# Editing a minibinder against a FixH family protein

Our target was a FixH family protein from Bacillaceae.

Target sequence: MKKWIAVGAIGLVAVMSGCGQPKAEKEPDVKVVEVQILADEKGKINETMPIEAKVTYGDEVVEDAEVTFELINGNEKERIQAVGQGEGIYHIEKAFKKEGTYEIIAHTNAKGMHTMPRTEIQIGENTAEDVSKPAEQESSAHEQHS

Starting binder sequence: ENKLAEYIDYYLLYIERKYNIDFAFARMPIKIGDNTYYTWIIRDKKTNIFIFIYIMVDPGGKYYLIKIIIIYRKKQ

A model of the two together, with the target as the first chain:
């Protein structure tokens, strides 16, 4: 636990990765392709809704990505290839036929990398009381009515 | 192989959800001879800590964990 031991441990990490100097040395410049899924958190069955991904690499948008959305509800999975719209945006439109919680995964190939961020949306049937959904929004923070 | 790579991708998504951790992660395959090397680059968006996982897959589909590197805190 003396200073020599602490220096040795820090030095080991630095040797392995070329990092480890806390302030003096930047690790290799590694940018990671990042993808943000853009979709409303809630939708209605049988209503077409947009699902998009914005693909970036550092400060740049990526316009030559390949994006495929995977939509998962329980054991049911669907993959839909997105269409590039410029400015790093990749777009699909989907009308869900079943209520439930869907996972959306944006499988993205860009810059020689593969990434697949995930989000969730809720698809529910619109009832006679869906005007502004005041009651469902207050009580459904952790509950599904679908 | 690609099955392992997919499993690790989904496992990272599971970890992100389970522990409420905000990752940016990607993998990059590199072929060297008949072998494929997968490098996962995982960034904790809050701390900007990077984790690199290197796995090699031979032509028979056998995989080998080569190394894991953790890079703490970058110079601003």
């Amino acid at each position: 636990m003396k200073k020599w031991i602490a220096v040795g441990a820090i030095g080991l990490v630095a040797v392995m990765s070329g990092c480890g100097q806390p302030k003096a040395e930047k690790e290799p410049d590694v940018k990671v392709v990042e993808v943000q899924i853009l979709a409303d958190e809630k939708g209605k069955i049988n209503e077409t809704m947009p699902i998009e991904a914005k693909v970036t690499y550092g400060d740049e948008v990526v316009e030559d990505a390949e994006v495929t959305f995977e939509l998962i509800n329980g054991n049911e999975k669907e993959r839909i290839q997105a269409v590039g719209q410029g400015e790093g945006i990749y777009h699909i439109e989907k009308a869900f036929k079943k209520e439930g919680t869907y996972e959306i995964i944006a499988h993205t190939n860009a810059k020689g990398m593969h990434t697949m961020p995930r989000t969730e949306i809720q698809i529910g049937e619109n009832t006679a009381e869906d005007v502004s959904k005041p009651a469902e929004q207050e009580s459904s923070a952790h509950e599904q009515h679908s | 192989e690609n099955k392992l790579a997919e499993y690790i991708d989904y496992y990272l998504l599971y970890i992100e959800r389970k522990y409420n951790i905000d990752f940016a992660f990607a993998r990059m395959p590199i072929k060297i001879g008949d072998n494929t090397y997968y490098t996962w680059i995982i960034r904790d968006k809050k701390t900007n800590i990077f984790i690199f996982i290197y796995i090699m897959v031979d032509p028979g589909g056998k995989y080998y964990l080569i190394k894991i590197i953790i890079i703490y805190r970058k110079k601003q």

All the structures and binding outcomes here came from computation, and none was measured.

## R17K, F25L and I71N

We began with R17K, F25L and I71N in the binder, and predicted affinity was about unchanged. Lys17 kept arginine's salt bridge to the target's Glu103 and added one to Glu120. Meanwhile, Leu25 held its backbone hydrogen bond to the target's Thr115 but lost touch with Met116, and Asn71 let go of Glu27. Gains and losses may have cancelled, and the starting binder remained the working design.

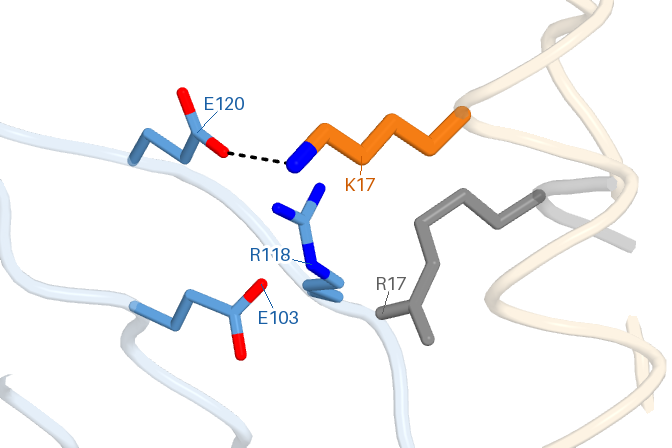
R17K beside the target's Glu103, Arg118 and Glu120, with the old side chain gray, the new one orange and target residues blue. Only one of the repeated predictions is pictured each time, with dashes for its possible hydrogen bonds; the description keeps to bonds found in a majority of the models.

## A24S and I69K

With A24S and I69K, the candidate was predicted to bind better and became the working design. The edited residues offered little explanation: Ser24 only grazed the target's Glu34, where alanine had rested, and position 69 made no lasting contact either way. The binder did move, however, and its Tyr10 gained a hydrogen bond to the target's Arg79, which may have helped.

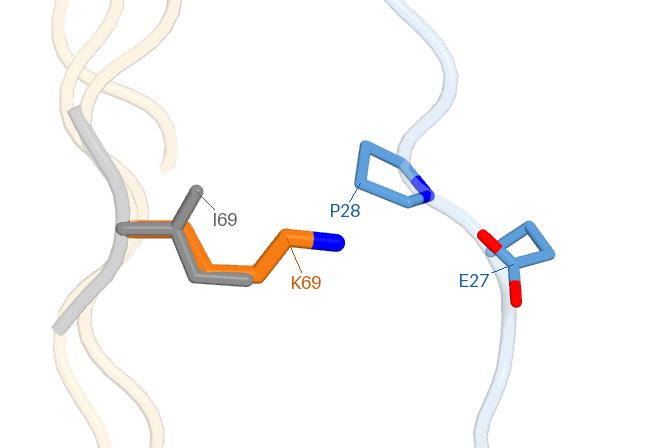
I69K near the target's Glu27 and Pro28, with the old binder laid onto the new pose.

## R27L, M56D and R73V

Next came R27L, M56D and R73V, which ranked worse and were dropped. On the binder's first strand, Leu27 preserved the backbone hydrogen bond with the target's His114 but lost arginine's side-chain packing there, a plausible cost. Val73 gave up a faint contact with the target's Val30, while position 56 stayed off the interface.

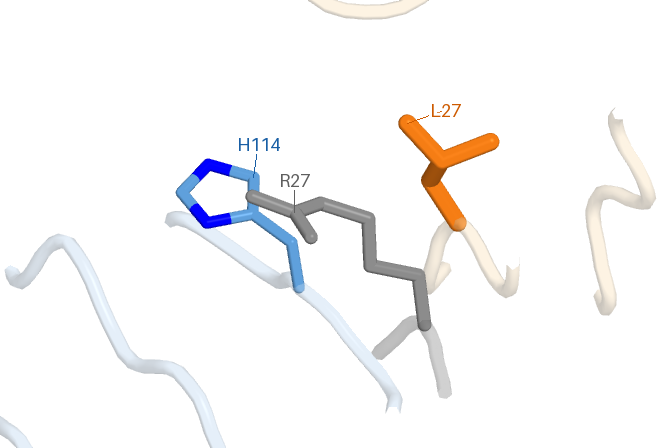
R27L beside the target's His114.

## R17K

R17K on its own raised predicted affinity, and we carried it forward. By now, both arginine and lysine at this helix position bridged to the target's Glu103 and Glu120, close to the positive Arg118. So why the difference? Those contacts did not say, but the binder resettled, bringing its Ile70 against the target's Val15 and its Arg73 into a salt bridge with Glu27.

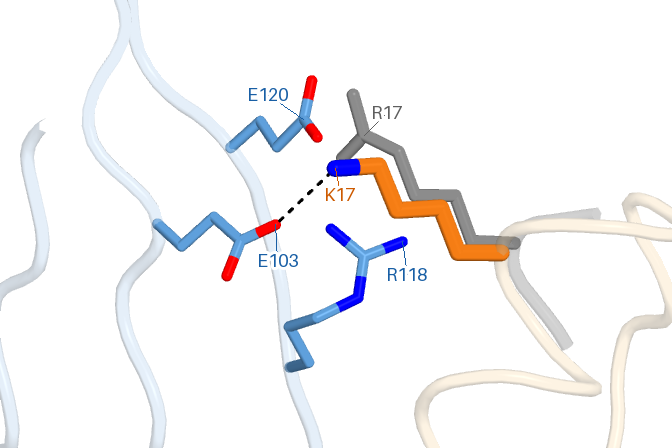
R17K among the target's Glu103, Arg118 and Glu120, with the old binder laid onto the new pose.

## R73Q

Predicted affinity held steady with R73Q, so the working design kept arginine. On the binder's fourth strand, glutamine abandoned the salt bridge to the target's Glu27 and lay against Asp29 instead. Apparently that bridge was replaceable.

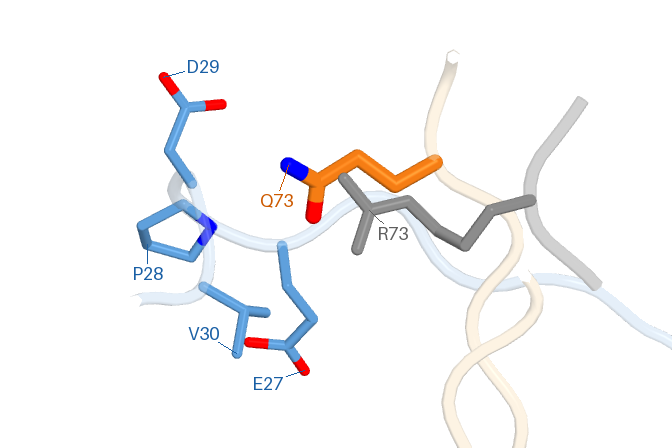
R73Q alongside the target's Glu27, Pro28, Asp29 and Val30.

## D9N, Y10V and R73Q

Combining D9N, Y10V and R73Q was expected to reduce affinity sharply, and the candidate was discarded. It could not be placed reliably on the target. Previously, the binder's Asp9 and Tyr10 had both leaned on the target's Met116, with the tyrosine hydrogen-bonding to Glu70 and Arg79, something valine's side chain cannot do. Since R73Q alone was neutral, suspicion fell on the two helix edits.

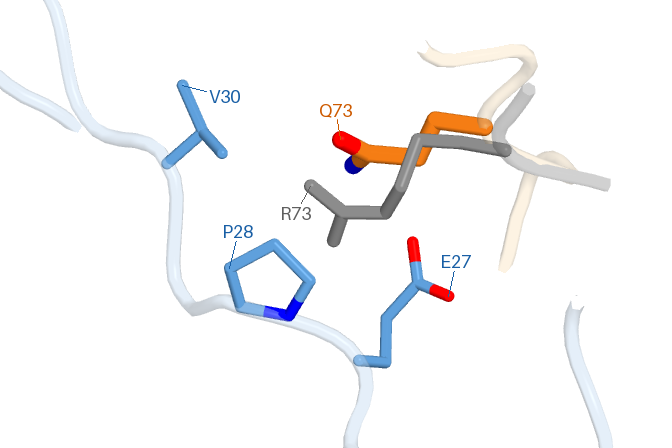
R73Q near the target's Glu27, Pro28 and Val30, with the candidate laid onto the earlier design's pose.

## L13N, K17E and R73E

The candidate carrying L13N, K17E and R73E ranked far worse, had no trustworthy placement and was set aside. The binder's Leu13 had nestled against the target's Ile105, Met116 and Arg118, a largely greasy surface ill suited to asparagine. Both charge reversals put acids where basic residues had paired with target glutamates. Any of these could have contributed.

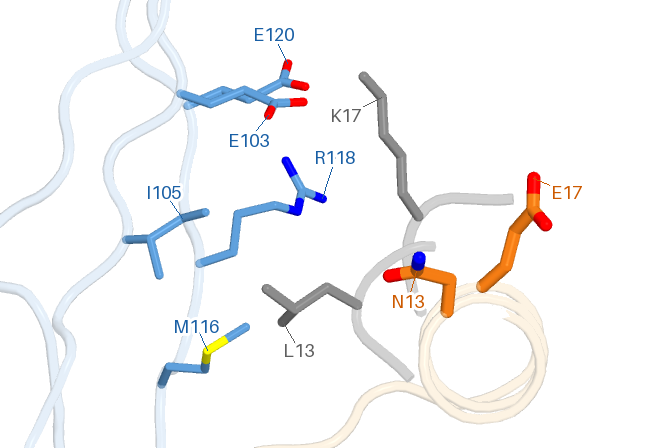
L13N and K17E by the target's Glu103, Ile105, Met116, Arg118 and Glu120, with the candidate laid onto the earlier design's pose.

## L13I, I70Y and I71M

Predicted affinity was lower with L13I, I70Y and I71M, and none was kept. Tyr70 and Met71 retained their predecessors' contacts with the target's Val15 and Pro28. Ile13 still met Ile105 and Met116 but no longer Arg118, and the binder's Lys17 lost its bridge to Glu120. Leucine's shape may therefore have mattered as well as its hydrophobicity.

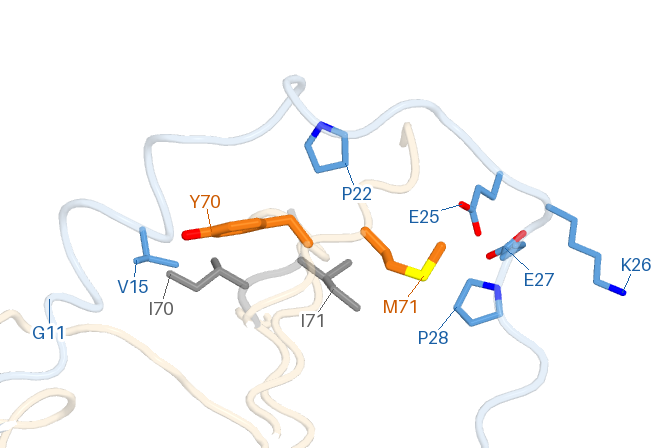
I70Y and I71M near target residues including Val15, Glu27 and Pro28.

## I21L, I71K and R73Q

Together, I21L, I71K and R73Q were expected to enhance affinity, giving us a new working design. Leu21, in a binder loop, found the target's Met16. Where isoleucine had simply rested on the target's Pro28, Lys71 hydrogen-bonded to the backbone of Glu27 and Pro28 and touched Val30. Gln73 traded the Glu27 salt bridge for contact with Asp29 and a hydrogen bond to Val30's backbone. Long polar side chains seemed to suit this exposed loop, though no single edit could take the credit.

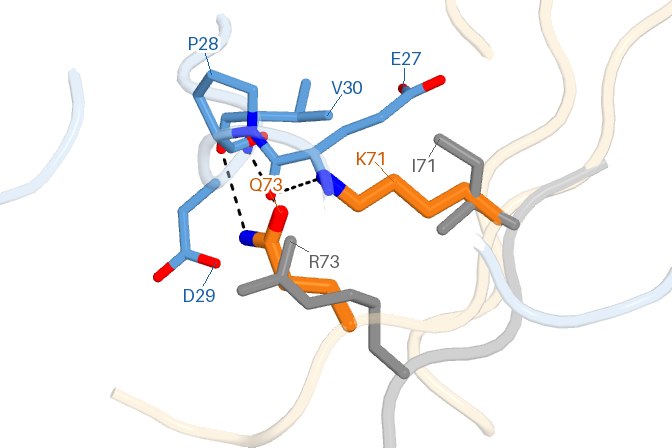
R73Q and I71K along the target's Glu27, Pro28, Asp29 and Val30, with the old binder laid onto the new pose.

## K18E

K18E ranked about the same and was not adopted. Neither residue at this helix position engaged the target, which probably explains why reversing the charge mattered so little.

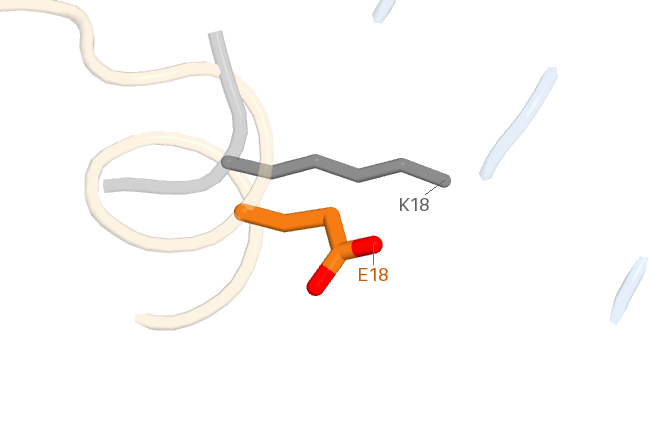
K18E, with no target residue close enough to draw.

## I30R

Nor did I30R move predicted affinity appreciably, so the working design stood. This first-strand position was clear of the target both before and after. As with K18E, the binder's Leu13 lost a recently acquired backbone hydrogen bond to the target's Arg118, at no evident cost.

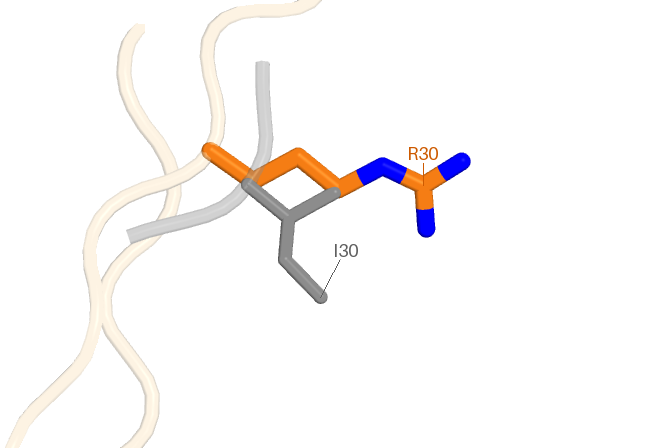
I30R, with no target residue near enough to show.

## Y63F

With Y63F, the candidate was predicted to bind about equally well, and tyrosine stayed. Removing the hydroxyl ended a contact with the target's Met1, which presumably contributed little.

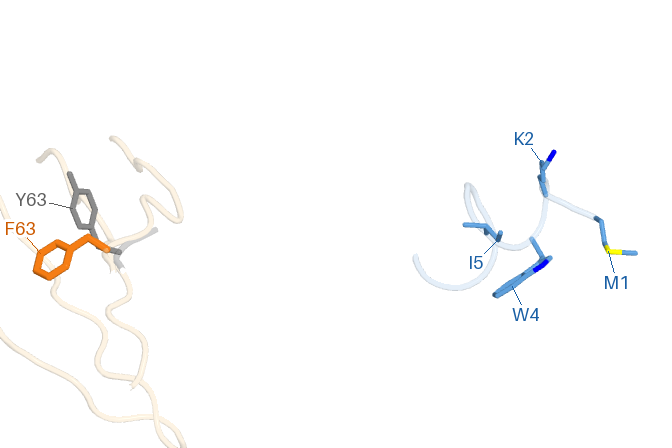
Y63F near the target's Met1, Lys2, Trp4 and Ile5.

## E1S, R27S and I42Y

The combination of E1S, R27S and I42Y was predicted to bind worse and went no further. Ser27, like leucine earlier, kept the backbone bond to the target's His114 but lost the packing against it, again hinting at a role for arginine's long side chain. However, Tyr42 also gave up isoleucine's contact with the target's Leu12. Position 1 stayed out of contact.

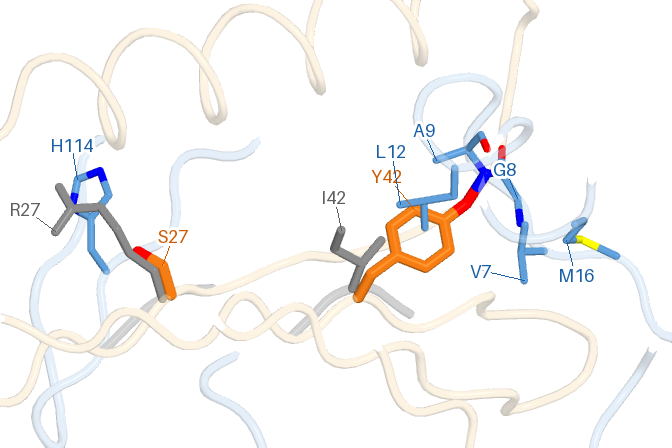
R27S and I42Y with target residues including Leu12, Met16 and His114.

## E16D, F25M and A26K

Predicted affinity fell steeply with E16D, F25M and A26K, and we left them behind. No dependable binding arrangement emerged. The binder's Glu16 had only brushed the target's Arg118, whereas Phe25 had lain against Met116 and Ala26 against Met113. A long, charged lysine may have crowded the space that alanine occupied, although that edit was never isolated.

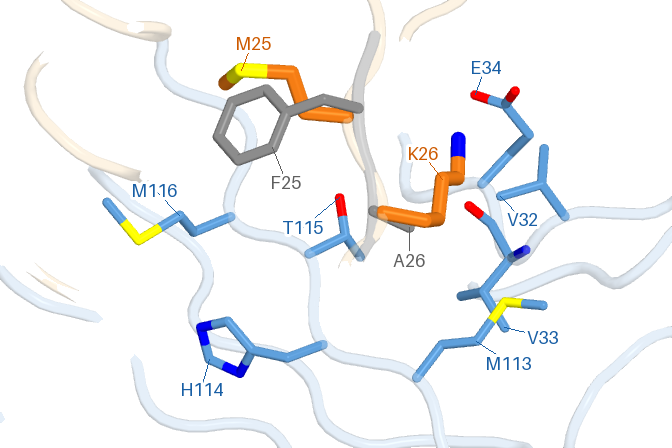
A26K and F25M near the target's Val32, Glu34, Met113 and Met116, with the candidate laid onto the earlier design's pose.

## D9E, N35D and Q73R

D9E, N35D and Q73R ranked worse as a set, leaving the working design in place. Glu9 added a hydrogen bond to the target's His114, and position 35 stayed uninvolved. But Arg73 lost glutamine's bond to the target's Val30 backbone, and the binder's Lys71 slipped off Val30. Arginine and glutamine had been interchangeable earlier, so any preference may have depended on neighbors such as Lys71.

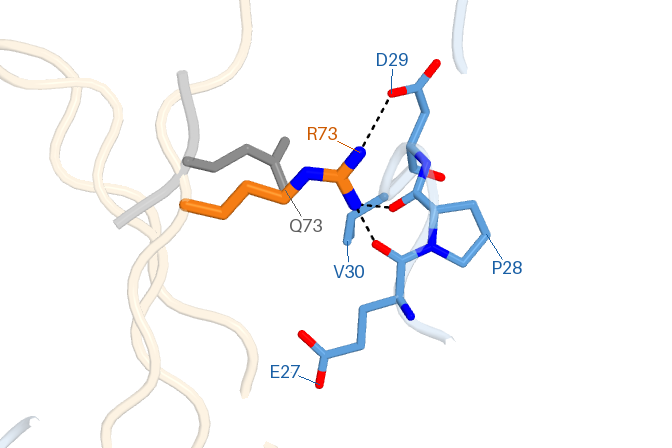
Q73R beside the target's Glu27, Pro28, Asp29 and Val30, with the old binder laid onto the new pose.

## I15V and F25T

The pair I15V and F25T was predicted to bind much worse and was rejected. Val15 lost isoleucine's contact with the target's Leu12. Thr25 kept the backbone bond to Thr115 but left Met116, and the binder's Ser24 lost a hydrogen bond to Glu34. Remember that Leu25 had also left Met116, in a candidate that held level. That loss alone was thus an incomplete explanation, and threonine's small, polar side chain or I15V may have added to it.

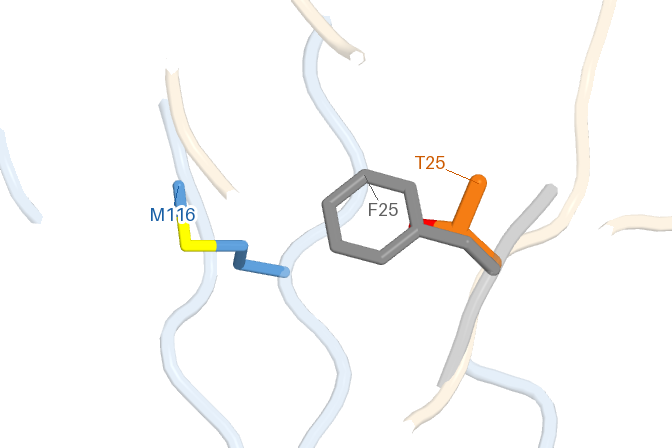
F25T beside the target's Met116.

## N2D, L4I and Y37L

With N2D, L4I and Y37L, predicted affinity was higher, and this candidate became the working design. None of the new residues made lasting contact with the target, and Leu4 had only skimmed its Met1. Elsewhere, the binder's Lys71 gained a salt bridge to the target's Glu27, while Tyr10 lost a hydrogen bond to His107. The contacts did not clearly explain the gain.

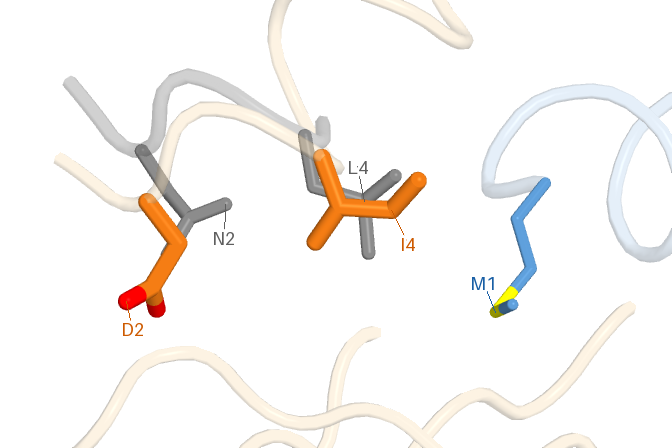
L4I and N2D near the target's Met1.

## The final design and what the target wants

That last candidate was the best overall. It carried N2D, L4I, R17K, I21L, A24S, Y37L, I69K, I71K and R73Q, and was predicted to bind far better than the start, with a confidently modelled interface.

Final binder sequence: EDKIAEYIDYYLLYIEKKYNLDFSFARMPIKIGDNTLYTWIIRDKKTNIFIFIYIMVDPGGKYYLIKIKIKYQKKQ

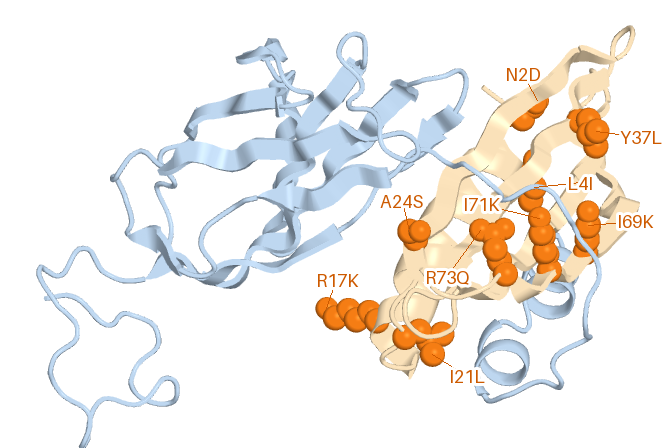
The final complex, with the target pale blue, the binder pale orange and side chains that differ from the start as orange spheres.

So what did the predictions favor? On the binder's helix, they favored Asp9, Tyr10 and Leu13 around the target's Met116, with the tyrosine hydrogen-bonding to Glu70 and Arg79. Position 17 suited a positive charge facing Glu103 and Glu120, preferably lysine.

Along the first strand, they favored backbone bonds to the target's His114 and Thr115, supported by a large hydrophobic residue at 25, a small one at 26 and arginine at 27. Nearby, the binder's Ser24 and Arg43 engaged the target's Glu34, while Ile41, Phe50 and Phe52 covered its Val32 and Val30. On the fourth strand, the favored pairing was Lys71 and Gln73, whose polar tips reached the target's backbone at Pro28 and Val30.

The predictions argued against shrinking Tyr10, replacing Leu13, facing the target's glutamates with acids, putting threonine at 25, enlarging Ala26 or shortening Arg27. Each of those warnings came from combined edits, so the individual blame remained an inference.